# Substitutions in a minibinder against a cyclic nucleotide-binding protein

The target is a cyclic nucleotide-binding protein from Zavarzinia.

Target sequence: MSLSEDAATLAGVPLFQGVDPARLKLIAFAAERQTVPAGTLLVRQGEAGDAVYVVLSGEASALVDAADGSTIRVGGVPAGTLFGEVALLADVPRTATVKADTEVAVLRLDADLFFDLVQEFPGVGIAVMRELARRLDRSTALLRDRR

Starting binder sequence: MSNEKELKKVTFKFKDLEVSFHVTPEQIEALKSEKPKSFLDVLKILEEVIFGPDVIDVLKAIVRYEQRLQEELAKRLKGEGDSKELEELIKKYQ

The predicted pose of the binder on its target:
């Protein structure tokens, strides 16, 4: 897949909305493209995390192991989704396992690249803040409903 | 230069979350007028947010606070049927 195709995929990610095309190409160039078969664990809950990922194609699932030994699917990870940032930002082990449901292509951004992009490209930082704010609003709403 | 707007540092505090933005006077008036009730509403009002030098620290603060909320949610769902109940609740708000 070409850099232009990778950049076009990134343009569809809500986190990168408003980032200009030239910058999206730079991000796609600097990242590491990986393609994995269905069933692959892209990240494993409890392991140290040193990278974030953007799904270019395919579908994955976020899974969490419960205390009773069961595994809970806590969300889908479709193309255009950023994942793995919690471990880097909160300095904690991976909080979920991400398993490829189909063949999945991702861009891997190591920690240095992720932090450099957020600092160098204000649009990237804003997009990440907006995504995290959406999660915060959802969590707040969930707590209010459980009251 | 002549079109450069004066920016002020505004701090938004929501419980343990404290983040700062450099904003224009127009954005300050919009915040005062619209009285946003959530952090996402603040971001919507600030159309084009101008970073302070600590953007990484802001992102870390948001994630850590979100994690605390998720831990609180998990505690409230604790119990024999909590895995299935939790899964259903997550689907409701996805």
């Amino acid at each position: 897949m070409s850099l232009s195709e990778d950049a076009a995929t990134l343009a569809g990610v809500p986190l990168f909305q408003g980032v200009d095309p030239a910058r999206l190409k730079l991000i796609a160039f600097a990242a590491e493209r990986q393609t994995v078969p269905a069933g692959t664990l892209l990240v494993r809950q409890g392991e140290a995390g040193d990278a974030v990922y953007v799904v270019l194609s395919g579908e994955a699932s976020a899974l969490v192991d419960a205390a009773d030994g069961s595994t809970i699917r806590v969300g889908g990870v479709p193309a255009g989704t950023l994942f793995g940032e919690v471990a880097l930002l909160a300095d904690v082990p991976r909080t979920a396992t991400v398993k490829a449901d189909t063949e999945v292509a991702v861009l891997r951004l190591d920690a240095d690249l992720f932090f450099d992009l957020v600092q160098e490209f204000p649009g990237v930082g804003i997009a990440v803040m907006r995504e995290l704010a959406r999660r915060l609003d959802r969590s707040t709403a969930l707590l209010r409903d459980r009251r | 230069m002549s079109n450069e707007k004066e920016l002020k540092k505004v701090t938004f505090k929501f419980k343990d979350l404290e983040v700062s933005f450099h904003v224009t006077p127009e954005q300050i008036e919009a915040l005062k007028s619209e009285k946003p009730k959530s952090f996402l509403d603040v971001l919507k009002i600030l159309e084009e947010v101008i970073f302070g030098p600590d953007v990484i620290d802001v992102l870390k603060a948001i994630v850590r606070y979100e994690q605390r909320l998720q831990e609180e949610l998990a505690k409230r769902l604790k119990g024999e049927g909590d895995s299935k109940e939790l899964e259903e609740l997550i689907k409701k708000y996805q």

All structures and effects on binding described here are computed predictions, with no experiment behind them.

## Candidate 1: E47Y/F51G

E47Y/F51G is predicted to make the binder bind worse than the reference, meaning the best design so far, here the starting sequence. Binder Glu47 has a backbone hydrogen bond with target Arg130, and the binder's loop residue Phe51 lies against target Pro122, Gly125, Ile126 and Met129. The candidate cannot be placed reliably on the target. Glycine removes a ring and may loosen the loop, but neither substitution is tested alone.

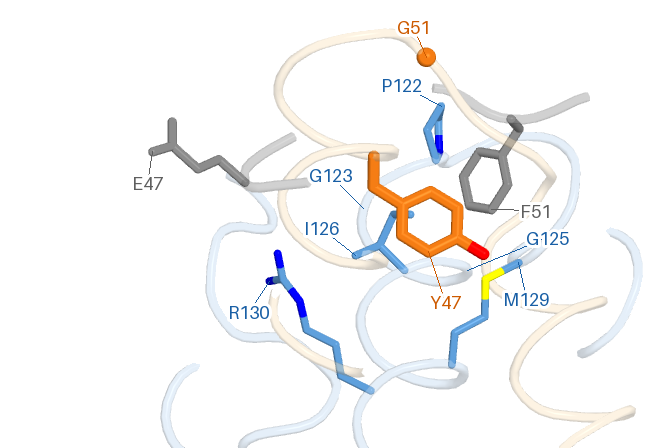
E47Y/F51G laid onto the reference pose near target Ile126, Met129 and Arg130, with old side chains gray, new ones orange and target residues blue. Dashes in these pictures mark polar contacts in a single prediction; the text follows the consensus of the predictions, so the two can differ.

## Candidate 2: L73N

With L73N, the binder's predicted hold on the target is about unchanged. Leu73, in binder helix 3, touches target Leu142 and Leu143, whereas polar asparagine keeps only Leu143. Shifts elsewhere, including a salt bridge from binder Glu66 to target Arg135, may compensate. The reference stands.

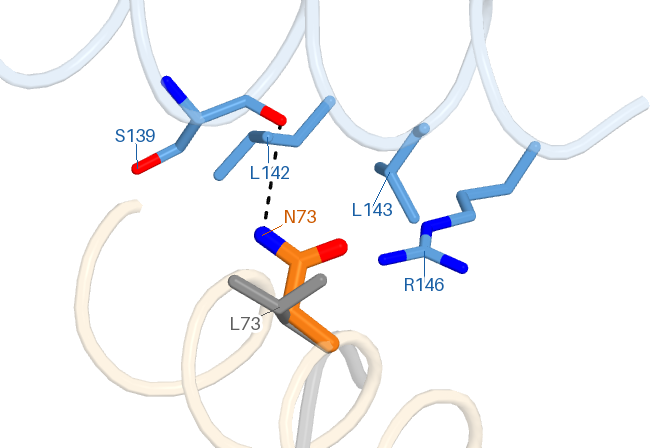
L73N beside target Leu142 and Leu143.

## Candidate 3: F39V/I90F

After F39V/I90F, the computed affinity is about the same. In binder helix 2, position 39 trades target Ala133 for Leu136. In helix 4, Phe90 keeps target Val74 and also reaches Leu142. Shrinking one hydrophobic side chain and enlarging another could have offsetting effects, or each may matter little. Neither is retained.

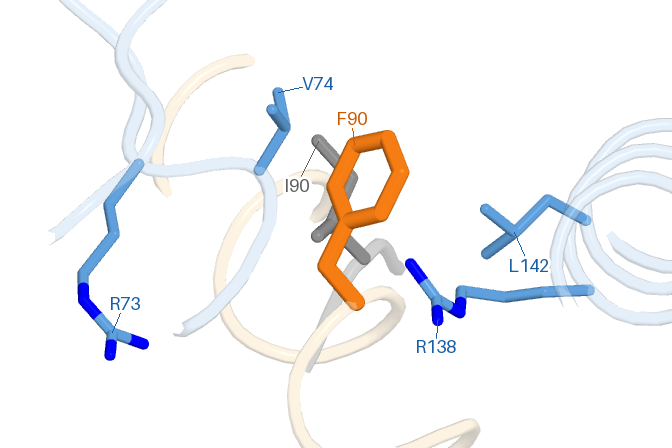
I90F beside target Val74 and Leu142.

## Candidate 4: V63K

Computed against the reference, V63K is strongly negative for binding. Val63, in binder helix 3, nestles among target Val86, Leu89 and Leu132, and with lysine no dependable binding arrangement emerges. The likely cause is a long, charged side chain in a nonpolar patch, where little repays the cost of stripping away its water. Valine stays.

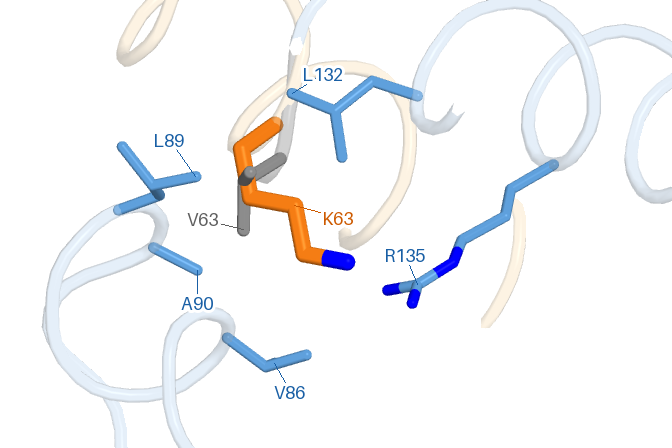
V63K among target Val86, Leu89 and Leu132.

## Candidate 5: F14M

If we introduce F14M, predicted binding holds roughly steady. Phe14, in the binder's first strand, only grazes target Thr140, and methionine just brushes target Leu136. The position appears peripheral to the interface, and the reference is kept.

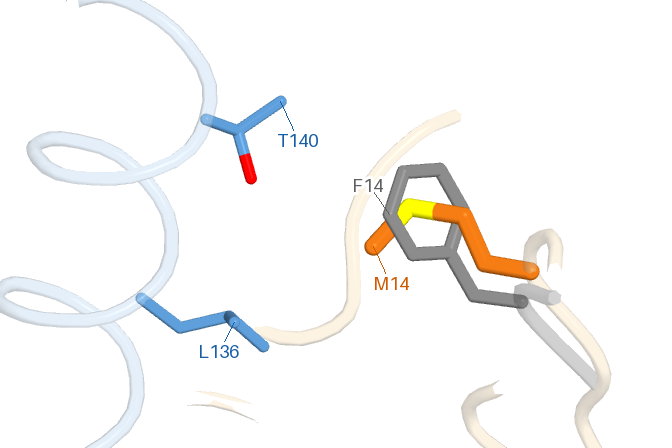
F14M near target Leu136 and Thr140.

## Candidate 6: V55Q/Y65F

Placed in the reference, V55Q/Y65F seems unfavorable to predicted binding. In binder helix 3, Val55 rests on target Val118 and Gln119, and Tyr65 on target Leu136. Glutamine makes a nonpolar position polar, while phenylalanine removes a hydroxyl. The candidate's placement is too uncertain to show which matters, and both are dropped.

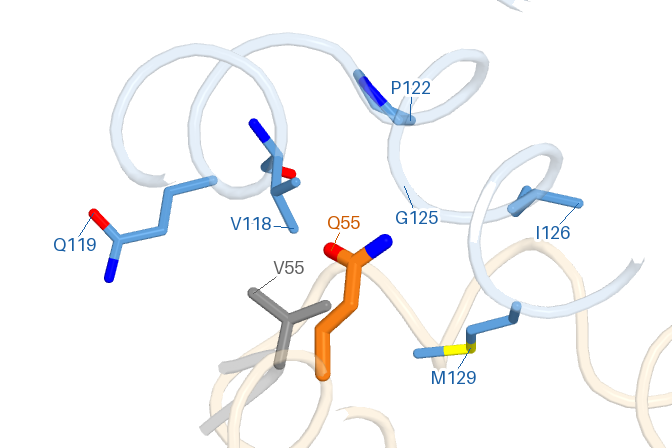
V55Q near target Val118 and Gln119.

## Candidate 7: L40R

L40R is expected to make little difference to binding. Leu40, in binder helix 2, contacts target Ala133, Arg134 and Asp137. Arginine exchanges this packing for a salt bridge with Asp137, apparently an even trade, so leucine remains.

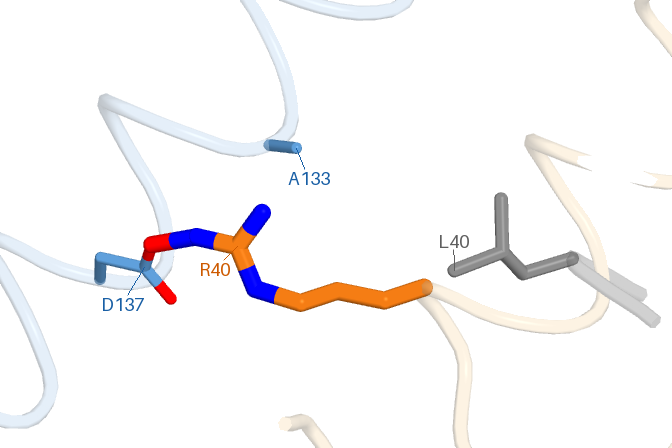
L40R near target Ala133 and Asp137, with the old binder laid onto the new pose.

## Candidate 8: V55M

With V55M, the modelled hold on the target tightens greatly. Where binder Val55 touches target Val118 and Gln119, methionine extends to Gly125 and Met129. Glycine leaves room on the face of a helix, and a long, flexible, nonpolar side chain plausibly fills that space better than valine.

Contacts also shift elsewhere: binder Phe39 gains target Leu136 and Asp137, while binder Phe51 leaves target Ile126 and Met129. This candidate becomes the reference.

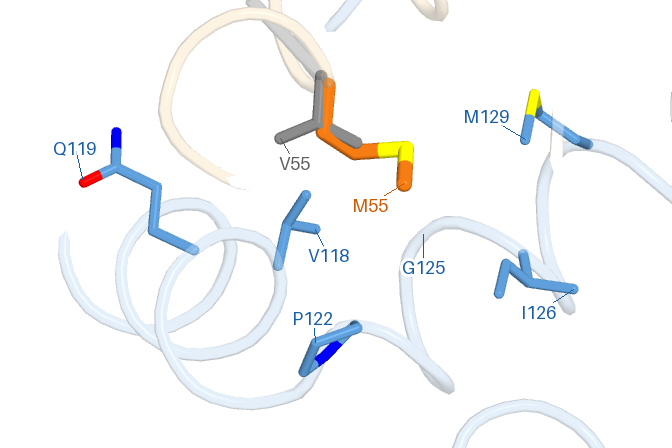
V55M beside target Val118, Gly125 and Met129.

## Candidate 9: E47V/L59Y

After E47V/L59Y, the predicted affinity is far lower. In the reference, binder Glu47 touches target Ile126, and binder Leu59, in helix 3, sits among target Leu89, Val118, Val128 and Met129. No trustworthy complex is obtained for the candidate. Tyrosine's bulk and hydroxyl may fit this hydrophobic site poorly, although E47V could contribute. Both are discarded.

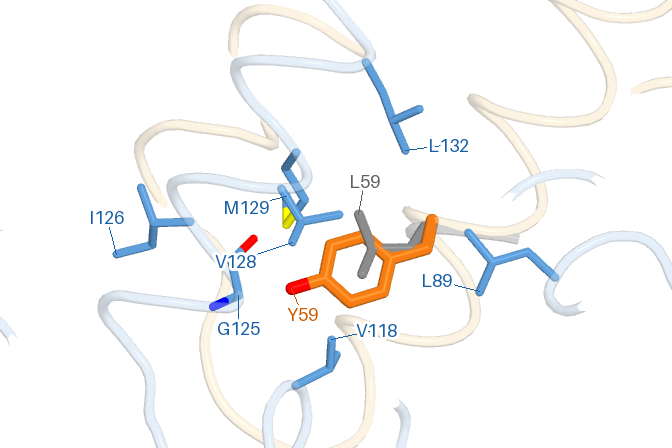
L59Y among target Leu89, Val118, Val128 and Met129.

## Candidate 10: V23A/L73I

Compared with the reference, the computed outcome of V23A/L73I is positive for binding. Binder Ile73 preserves packing on target Leu142 and Leu143 and adds Ser139, so its different branching may suit this helix surface. Position 23, in the binder's second strand, has no persistent target contact before or after, though an indirect effect is possible. Both substitutions are carried forward.

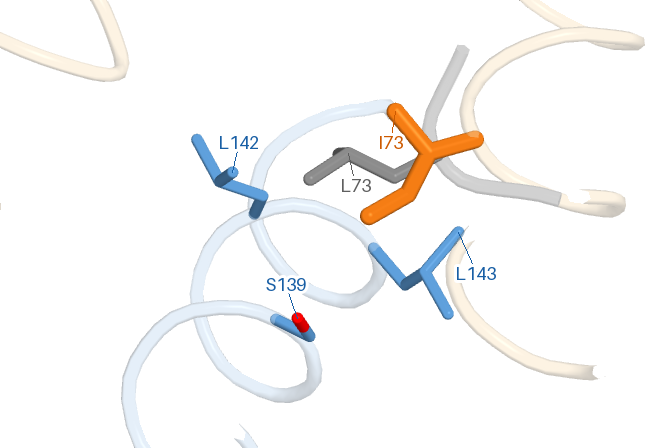
L73I beside target Ser139, Leu142 and Leu143.

## Candidate 11: L43K/Y65W

If we introduce L43K/Y65W, we see much looser predicted binding. Leu43, in binder helix 2, lies against target Met129 and Arg130, whereas lysine meets Ala133 instead. Binder Trp65 hardly reaches target Leu136, on which tyrosine rests. Either loss of packing could be responsible, and the reference stands.

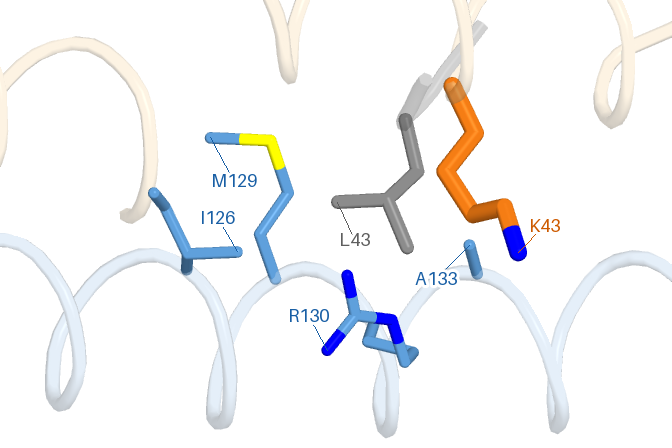
L43K near target Met129, Arg130 and Ala133.

## Candidate 12: E66K/Q70F

E66K/Q70F appears highly unfavorable to modelled binding. Glu66 and Gln70, in binder helix 3, both hydrogen-bond to target Ser139, and neither replacement does. Lys66 still lies along target Arg135 and Leu136 but brings positive charge beside the arginine, while Phe70 finds no lasting partner. Repulsion and lost hydrogen bonds may both contribute. The pair is set aside.

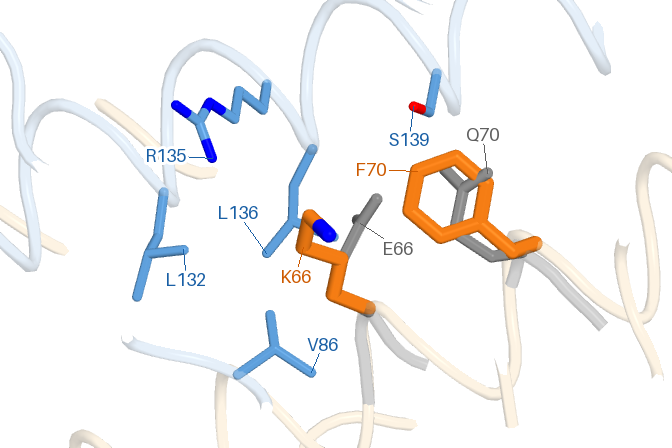
E66K/Q70F near target Arg135, Leu136 and Ser139.

## Candidate 13: E80P

E80P is predicted to leave the binder binding much as before. Proline removes the salt bridge between Glu80, in binder helix 3, and target Arg146, while binder Ser83 gains contacts with target Ser70 and Ile72. The bridge seems dispensable, but the reference is unchanged.

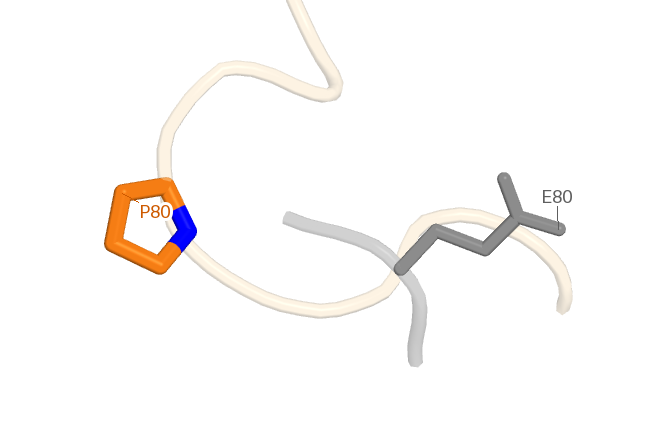
E80P with the old binder laid onto the new pose and no target residue near enough to draw.

## Candidate 14: L43A/E80R

With L43A/E80R, the predicted hold tightens. Binder Ala43 still touches target Met129 and Arg130, and its small size may help its neighbors settle: binder Leu40 now packs against Arg130, and binder Glu47 forms a salt bridge with it. Binder Arg80 replaces attraction to target Arg146 with a nearby like charge, which does not explain a gain. The substitutions enter the reference together, their separate effects unknown.

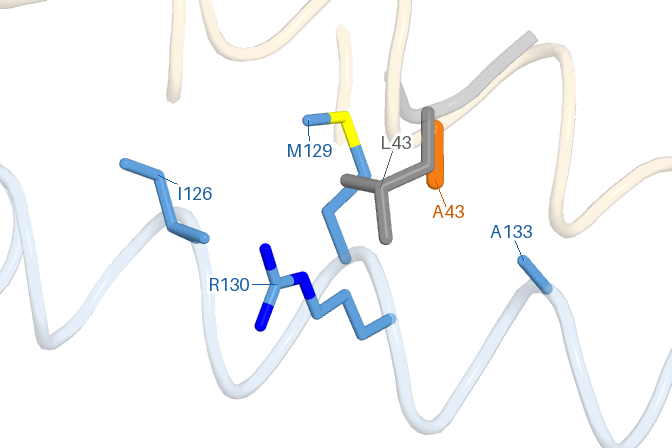
L43A beside target Met129 and Arg130.

## Candidate 15: E66F

After E66F, the expected affinity is lower. In the current reference, binder Glu66 packs along target Arg135 and Leu136 and forms a salt bridge with Arg135. Phenylalanine keeps the packing without the bridge, suggesting that the negative charge matters. Binder Lys92 also loses its bridge to target Asp145. Glutamate stays.

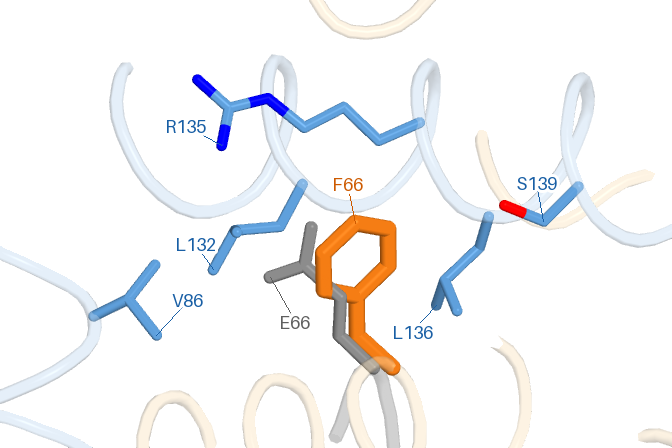
E66F beside target Arg135 and Leu136.

## Candidate 16: M55V/E66R

Computed against the reference, M55V/E66R is negative for binding. Binder Val55 retains target Val118 and Gly125 but falls short of Met129, and binder Arg66 places a like charge next to target Arg135. Both changes are plausible liabilities in light of candidates 8 and 15, and neither is adopted.

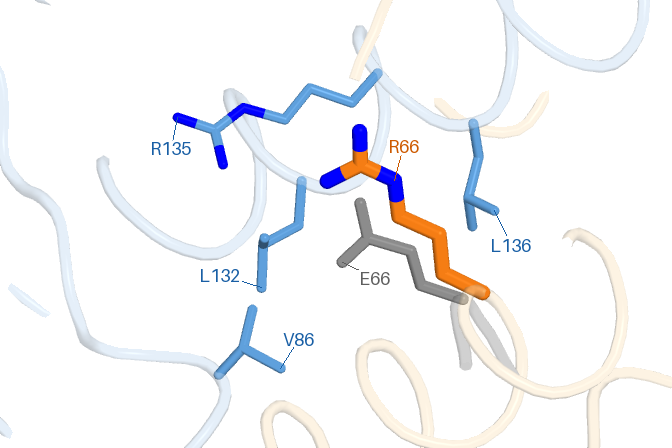
E66R beside target Arg135 and Leu136.

## What this target asks of a binder

The best design is candidate 14, which carries V23A/L43A/V55M/L73I/E80R and is predicted to bind far better than the start.

Final sequence: MSNEKELKKVTFKFKDLEVSFHATPEQIEALKSEKPKSFLDVAKILEEVIFGPDMIDVLKAIVRYEQRLQEEIAKRLKGRGDSKELEELIKKYQ

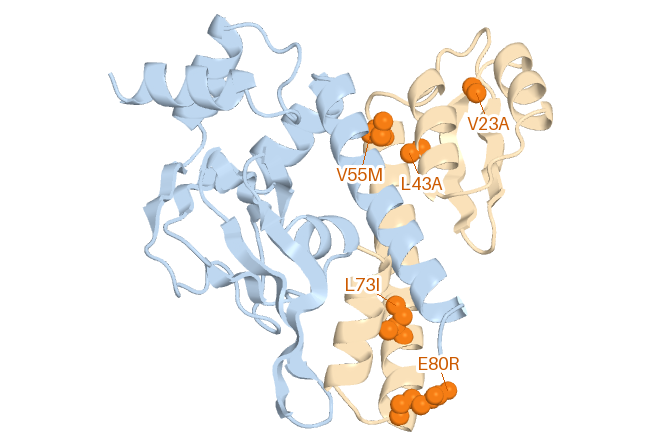
The final complex, with the target pale blue, the binder pale orange and side chains that differ from the start as orange spheres.

The predictions favor a binder whose helix 3 presents well-fitted hydrophobic side chains. Methionine at binder position 55, reaching target Gly125 and Met129, gives the only gain traced to a single substitution. Binder Leu59 and Val63 cover the nonpolar patch around target Leu89, and binder Tyr65 rests on target Leu136. Isoleucine at 73 and a small alanine at 43 also appear suitable, though each arrives with a partner substitution.

Beside this core, the predictions favor an acidic residue at binder position 66, facing target Arg135, and possibly a hydrogen-bonding one at 70, facing target Ser139. They disfavor lysine at 63 and loss of the acid at 66. Paired substitutions also suggest avoiding lysine at 43, glycine at 51, glutamine at 55 and tyrosine at 59. Binder positions 14, 40 and 80 tolerate the replacements tried.